# Side-chain recognition between a minibinder and an mRNA interferase

Target, an mRNA interferase: MTMIVKRGDIFYADLSPVVGSEQGGIRPVVIIQNDIGNKYSPTVIVAAITSQINKAKLPTHVEISSIDYGLNKDSVVLLEQIRTLDKKRLKEKIGRMKDEDMALVDEALLISVGLHHR

Starting design, a 79-residue minibinder: GPYISLEELLARYEADIAKAPEPIRKRVASLRKKYGDRGRIRVFPNSDGETGQERYDVLIAVDEGNKVGLSVERFYLKQ

The two are predicted to dock like this:
């Protein structure tokens, strides 16, 4: 376990295989698993990131700026596309989510799992 | 407004659980009793990154007040 993974880190990850309209291939993801799990588990929990922003917005979407994160295009974190992945599927680390963007991710995560009590 | 209702999301989660083998379904039932309305359970088919062995990952989302606590239990399929 030599890779360091923290909640809020952005990695490229291999999301194959996929079903239907899910995001496939090597894509950026944000780590949403807690740091105890990130340290000790062979797996992580992630949300997919896409540059395909022409679709209708969902309350589970968080827009992020390409400039803030060194992405080619402005992108959207998709909290309805949560996946568990083996750490071996993580490729290079791109960066780390800013605190204000991560707060929006936390809110969208509550919605996406049906726990929108606050 | 939201494009996916809570009922629709929960129905999708139920369909995924229903497809899982009985040991996983029993664990989901146990986790639901433990967490009640504070928890939501998802089930993902997966494969081990080292060996390729098929497994199911059980994602547990728990309301911790100011954030969602996420954890995973892994169930490997054995012959």
């Amino acid at each position: 376990m030599t890779m360091i993974v923290k909640r809020g880190d952005i990695f490229y990850a291999d999301l194959s295989p996929v079903v239907g309209s899910e995001q496939g291939g090597i894509r950026p993801v944000v780590i949403i698993q807690n740091d105890i799990g990130n340290k000790y588990s062979p797996t992580v929990i992630v949300a997919a990131i896409t540059s395909q922003i022409n679709k209708a917005k969902l309350p589970t979407h968080v827009e992020i700026s390409s400039i803030d994160y060194g992405l080619n295009k402005d992108s959207v974190v998709l909290l309805e596309q949560i996946r568990t992945l083996d750490k071996k599927r993580l490729k290079e680390k791109i960066g780390r989510m800013k605190d204000e963007d991560m707060a929006l991710v936390d809110e969208a995560l509550l919605i996406s799992v049906g726990l929108h009590h606050r | 407004g939201p494009y996916i209702s809570l009922e629709e999301l929960l129905a999708r989660y139920e369909a995924d659980i229903a497809k899982a083998p009985e040991p996983i379904r029993k664990r989901v039932a146990s986790l639901r009793k433990k967490y009640g309305d504070r928890g939501r359970i998802r089930v993902f088919p997966n494969s081990d990154g080292e060996t390729g062995q098929e497994r199911y990952d059980v994602l547990i989302a728990v309301d911790e007040g100011n954030k969602v606590g996420l954890s995973v239990e892994r169930f490997y399929l054995k012959q």

The site on the target combined a hydrophobic patch, formed by I32, I45, I82, L109, L110, V113 and L115, with a polar border that included N34, S41, T43, T84, D86 and K88. The starting binder laid three strands across this surface, while its first helix reached the target near S112 and G114. All structures and outcomes were computed, with predictions rather than experiments deciding each ranking.

## Round 1: D48K

The substitution D48K, in the binder's first strand, ranked worse than the starting design. D48 had lain near the like charge of target D86, so lysine might have turned repulsion into attraction. The variant could not be placed reliably on the target, however, and the contacts left the loss unexplained.

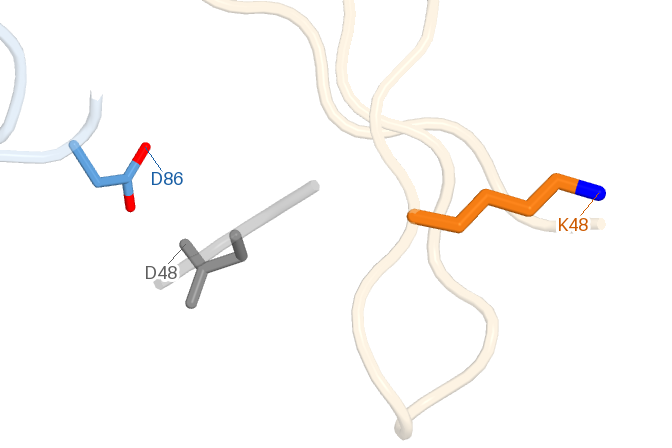
D48K overlaid on the earlier pose near target D86, with the old side chain in gray, the new one in orange and the target in blue. The close-ups each come from a single predicted structure, whose polar contacts are dashed; the description keeps to bonds found in a majority of the models.

## Round 2: Y13T and L70W

Combining Y13T in the first helix with L70W in the third strand made the design rank far worse. Binder Y13 had touched target V113 and hydrogen-bonded to the S112 backbone, while binder L70 had nestled among target I32, I45 and L109. No dependable binding arrangement emerged. Threonine may have been too short, tryptophan too bulky, or both.

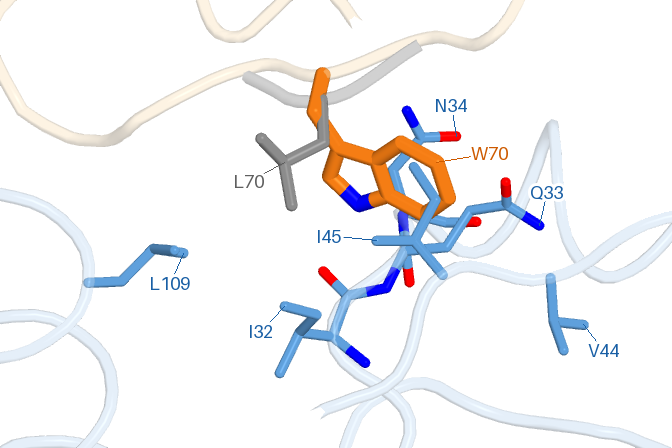
L70W overlaid on the earlier pose, among target I32, N34, I45 and L109.

## Round 3: D57T

On its own, D57T in the second strand ranked far worse. The aspartate had rested against target T84 and formed a hydrogen bond with it. Threonine removes the charge and branches close to the backbone, either of which might have disturbed the fit, but the modelled complex was too uncertain to tell.

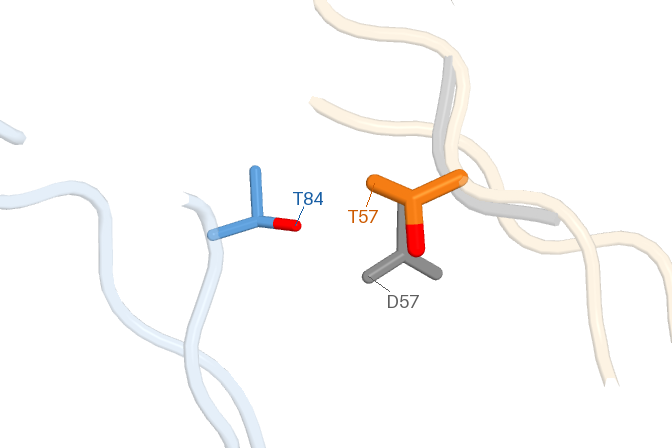
D57T superimposed on the earlier pose beside target T84.

## Round 4: F44A and V72L

A variant with F44A in the first strand and V72L in the third also ranked far worse. Both original side chains had contacted target T84, and the valine had met target I45 as well. The binder's placement became uncertain. Removing the ring may have left a gap, or the longer leucine may have crowded its neighbours.

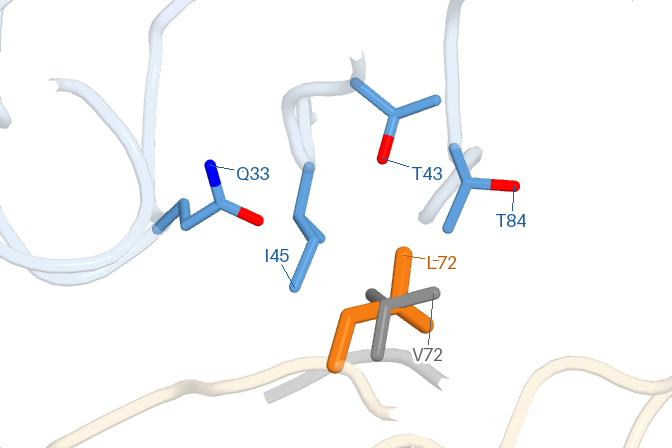
V72L with target Q33, T43, I45 and T84.

## Round 5: R74H

With R74H in the third strand, the design ranked about the same, and the substitution was not kept. Arginine had hydrogen-bonded to target S41 and T43 and leaned on P42; histidine bonded to and lay against T43 alone. Elsewhere, two hydrogen bonds to target T84 disappeared, while binder L6 reached target I111 and binder L70 paired its backbone with that of target N34. A smaller polar side chain apparently sufficed here.

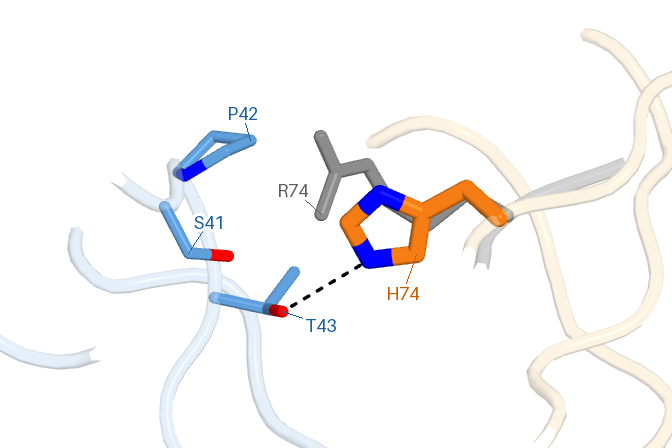
R74H beside target S41, P42 and T43.

## Round 6: Y3F and L59S

Together, Y3F in the N-terminal loop and L59S in the second strand ranked far worse. Binder Y3 had touched target A56, and binder L59 had covered target I45. The variant had no reliable position on the target. Phenylalanine removes only a hydroxyl, whereas serine gives up most of a hydrophobic side chain, so L59S seemed the likelier cause, though it was not tested alone.

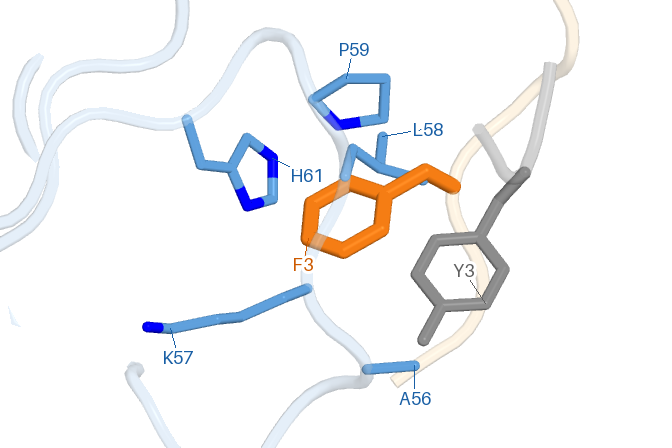
Y3F overlaid on the earlier pose near target A56, K57, L58, P59 and H61.

## Round 7: D57T and V68W

Pairing D57T with the third-strand substitution V68W ranked far worse than the start. Binder V68 had fitted against target L109, L110 and L115, where tryptophan might have been too large. No trustworthy complex was predicted, but D57T alone had already had that effect, so little could be concluded about the tryptophan.

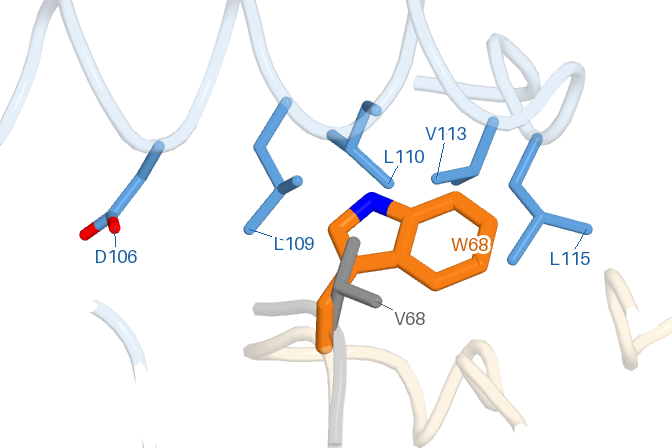
V68W superimposed on the earlier pose among target D106, L109, L110, V113 and L115.

## Round 8: G49Q and V68I

The ranking was essentially unchanged by G49Q, in a loop, together with V68I, and neither was retained. Glutamine preserved the backbone hydrogen bond to target D86 and added contact with D86 and R89. Isoleucine stayed against target L109 and L110 but left L115. Both positions appeared to tolerate the extra bulk, with no net benefit.

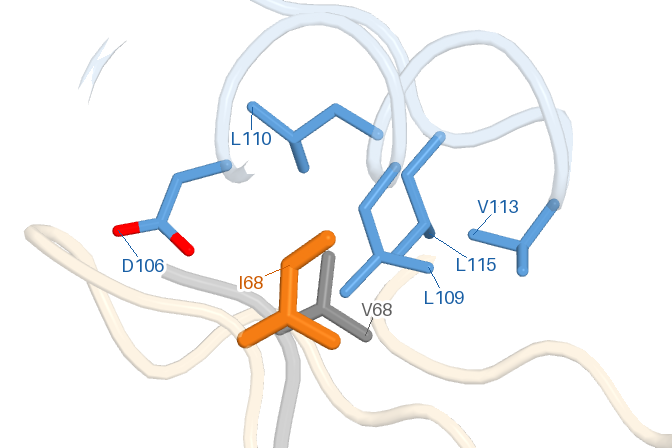
V68I facing target D106, L109, L110, V113 and L115.

## Round 9: L70H

The single substitution L70H ranked far worse, leaving the start as the best design so far. Leucine had occupied the hydrophobic surface of target I32, I45 and L109, and with histidine the binder found no well-defined position. A polar ring was probably a poor match for side chains that offer no hydrogen-bonding partner.

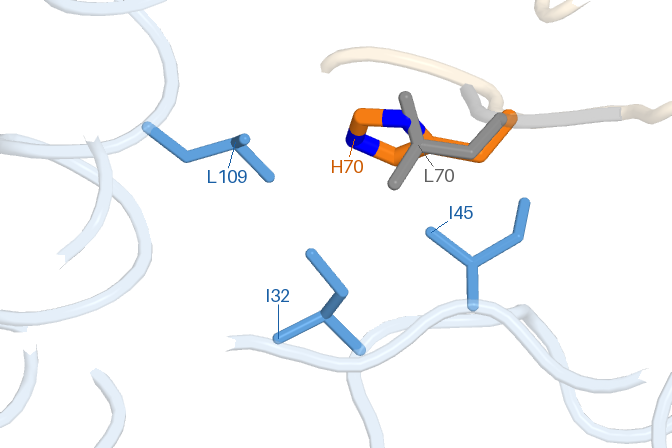
L70H overlaid on the earlier pose against target I32, I45 and L109.

## Round 10: D63R

D63R, in the second strand, ranked better and gave the best design so far. Aspartate had only grazed target L115. Arginine lay against target L110 and hydrogen-bonded to the L115 backbone, and binder L10 gained contact with target G114. Arginine plausibly suited this edge of the patch because its long stem can cover nonpolar surface while its tip donates hydrogen bonds.

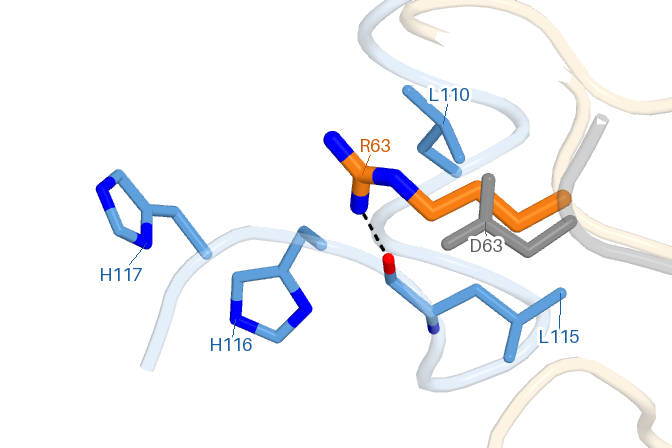
D63R with target L110, L115, H116 and H117.

## Round 11: R74A

Introduced into the D63R design, R74A ranked far worse. Alanine made no stable contact in place of arginine's interactions with target S41, P42 and T43. Packing was also lost between binder F44 and target T84, and between binder E50 and target K88. Since histidine had been tolerated, the position seemed to need a side chain able to reach and bond to target T43.

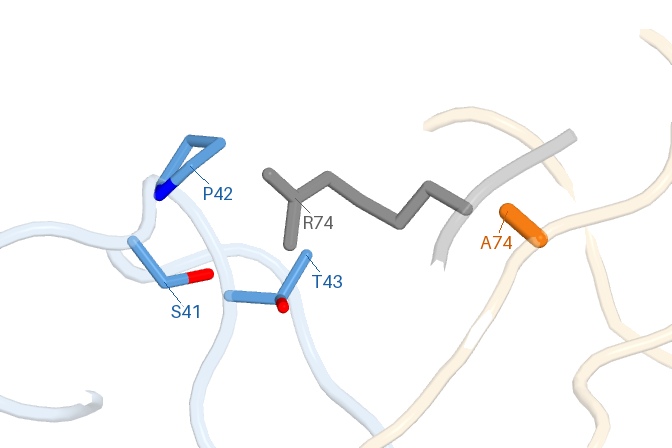
R74A opposite target S41, P42 and T43.

## Round 12: R42M and F44Q

Two first-strand substitutions, R42M and F44Q, ranked far better and were carried forward with D63R. Binder R42 had only brushed target E80 and I82, whereas methionine settled against I82 and V113. At binder position 44, packing against target I82 and T84 gave way to a hydrogen bond with the I82 backbone.

Binder R40 moved its hydrogen bond from the backbone of target G114 to that of V113, binder L70 paired backbones with target N34, and two hydrogen bonds to target T84 were lost. Fuller hydrophobic cover and a satisfied backbone group could both have helped, but their contributions were not separated.

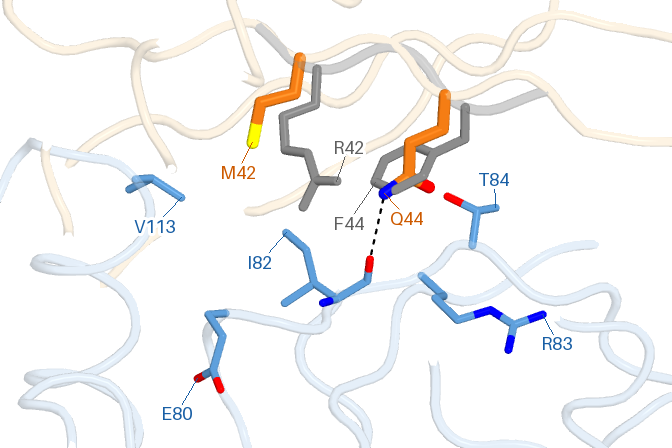
R42M and F44Q with target E80, I82, R83, T84 and V113.

## Round 13: R40W and D48H

Adding R40W and D48H, both in the first strand, ranked far worse than the best design so far. Tryptophan kept contact with target V113 and L115 and reached I82, but gave up arginine's bond to the V113 backbone. Histidine removed the like-charge pairing with target D86 and touched P17. Although contacts with target T84 increased, binder Y13 lost its bond to target S112, and binder M42 left target V113. The large ring may have displaced its neighbours, though the histidine could have shared the blame.

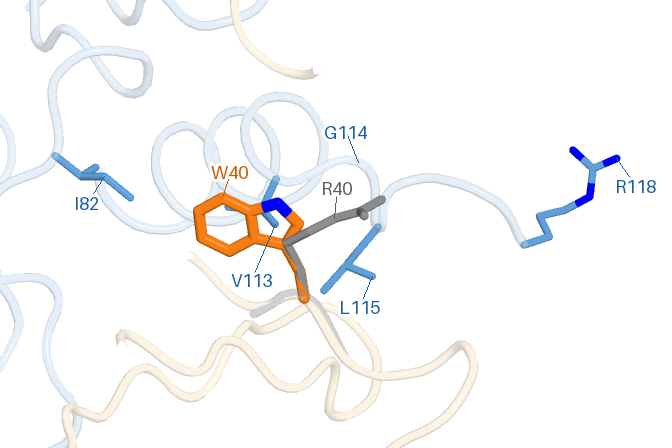
R40W among target I82, V113, G114, L115 and R118.

## Round 14: S47R and G69D

The design ranked better with S47R in the first strand and G69D in the third, and both were kept. Serine had scarcely reached target D86, while arginine extended over target V18 and V19. Glycine had made no lasting contact, while aspartate touched and hydrogen-bonded to target N34, which lost a backbone hydrogen bond with binder L70. Either addition at the rim could have accounted for the gain.

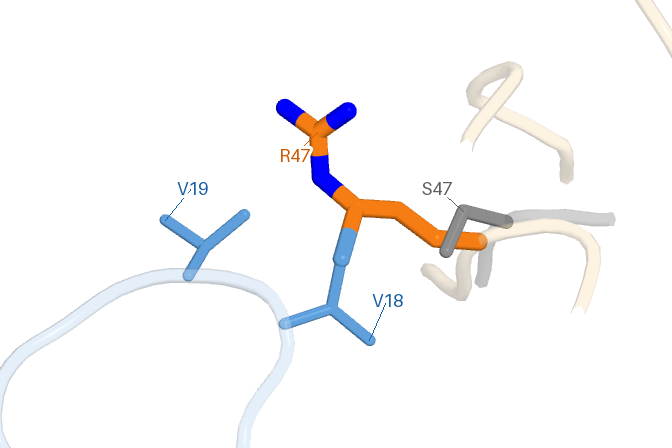
S47R beside target V18 and V19.

## Round 15: D48H and A61L

D48H combined with the second-strand substitution A61L ranked worse and was set aside. Histidine made only glancing contact with target D86, and leucine met target V113 as alanine had. New contacts formed elsewhere, but binder M42, R63 and V72 lost their packing against target V113, L115 and T84, respectively. Leucine may have acted as a wedge, although the earlier variants lacking binder D48 had also fallen in rank.

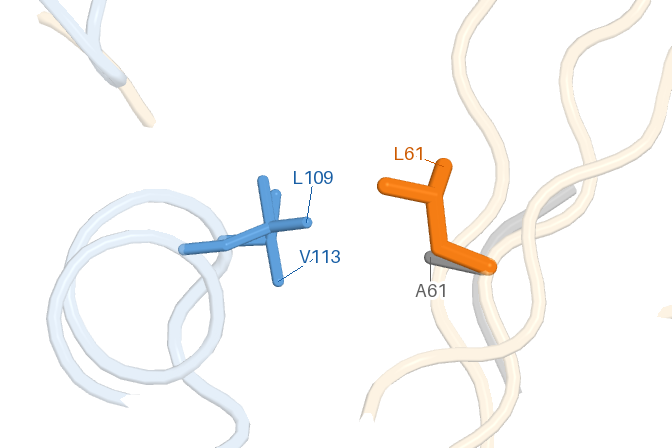
A61L facing target L109 and V113.

## Round 16: Y13T and D37T

With Y13T and the loop substitution D37T, the variant ranked far worse. Threonine at binder position 13 lost the bond to the target S112 backbone, while position 37 remained marginal to target L115. The binder shifted, and its M42 came away from target I82 and V113. These changes suggested that tyrosine had helped to position the helix, although Y13T was never tested alone.

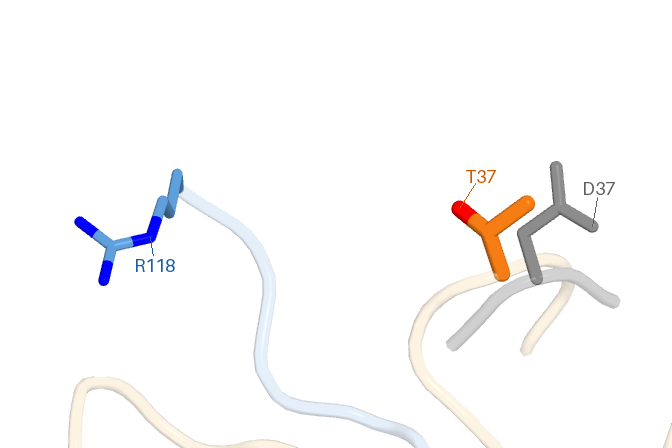
D37T with target R118.

## Round 17: R47E and E50L

R47E and the loop substitution E50L left the ranking about level and were not adopted. Glutamate gave up arginine's contacts with target V18 and V19, and leucine abolished the salt bridge from binder E50 to target K88. These interactions therefore appeared dispensable, which hinted, without proving it, that G69D had mattered more than S47R in round 14.

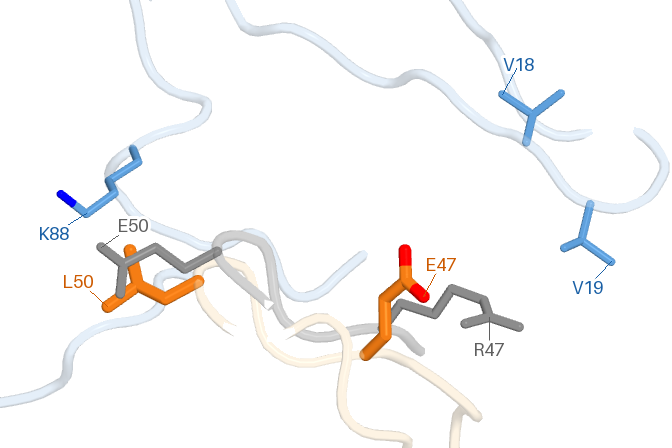
R47E and E50L with target V18, V19 and K88.

## The resulting design

The best design overall came from round 14. It carried R42M, F44Q, S47R, D63R and G69D, ranked far better than the start, and had a confidently predicted interface.

Final sequence: GPYISLEELLARYEADIAKAPEPIRKRVASLRKKYGDRGRIMVQPNRDGETGQERYDVLIAVREGNKVDLSVERFYLKQ

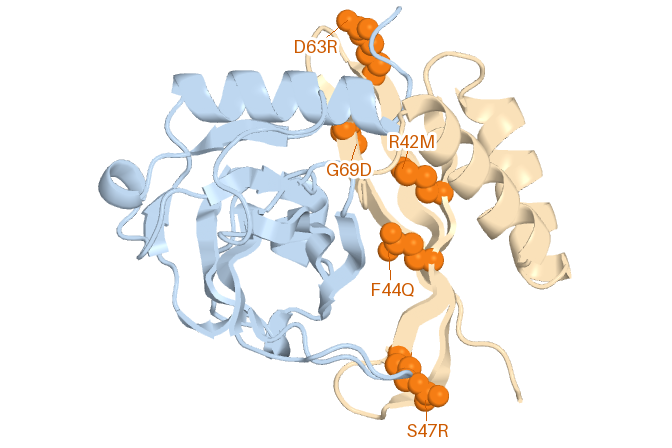
The final complex, with the target in pale blue, the binder in pale orange and side chains that differ from the start as orange spheres.

## What the target wanted from a binder

The predictions favored a hydrophobic centre of moderately sized side chains, with binder M42, L59, A61, V68, L70 and V72 covering target I32, I45, I82, L109, L110 and V113. Around it, they favored side chains long enough to hydrogen-bond to the target's backbone: binder Y13 to S112, R40 to V113, Q44 to I82, and R63 to L115 and H116. Along the polar border, the preferred binder residues were aspartate at 48, 57 and probably 69, and arginine or histidine at 74. Positions 47, 49 and 50 appeared more permissive.

The clearest things to avoid in the binder were a polar ring at 70, truncation to alanine at 74, threonine at 57 and lysine at 48, despite the nearby negative charge on the target. Paired substitutions argued less directly against tryptophan at 40 or 70, leucine at 61 or 72, and small residues at 13, 44 or 59.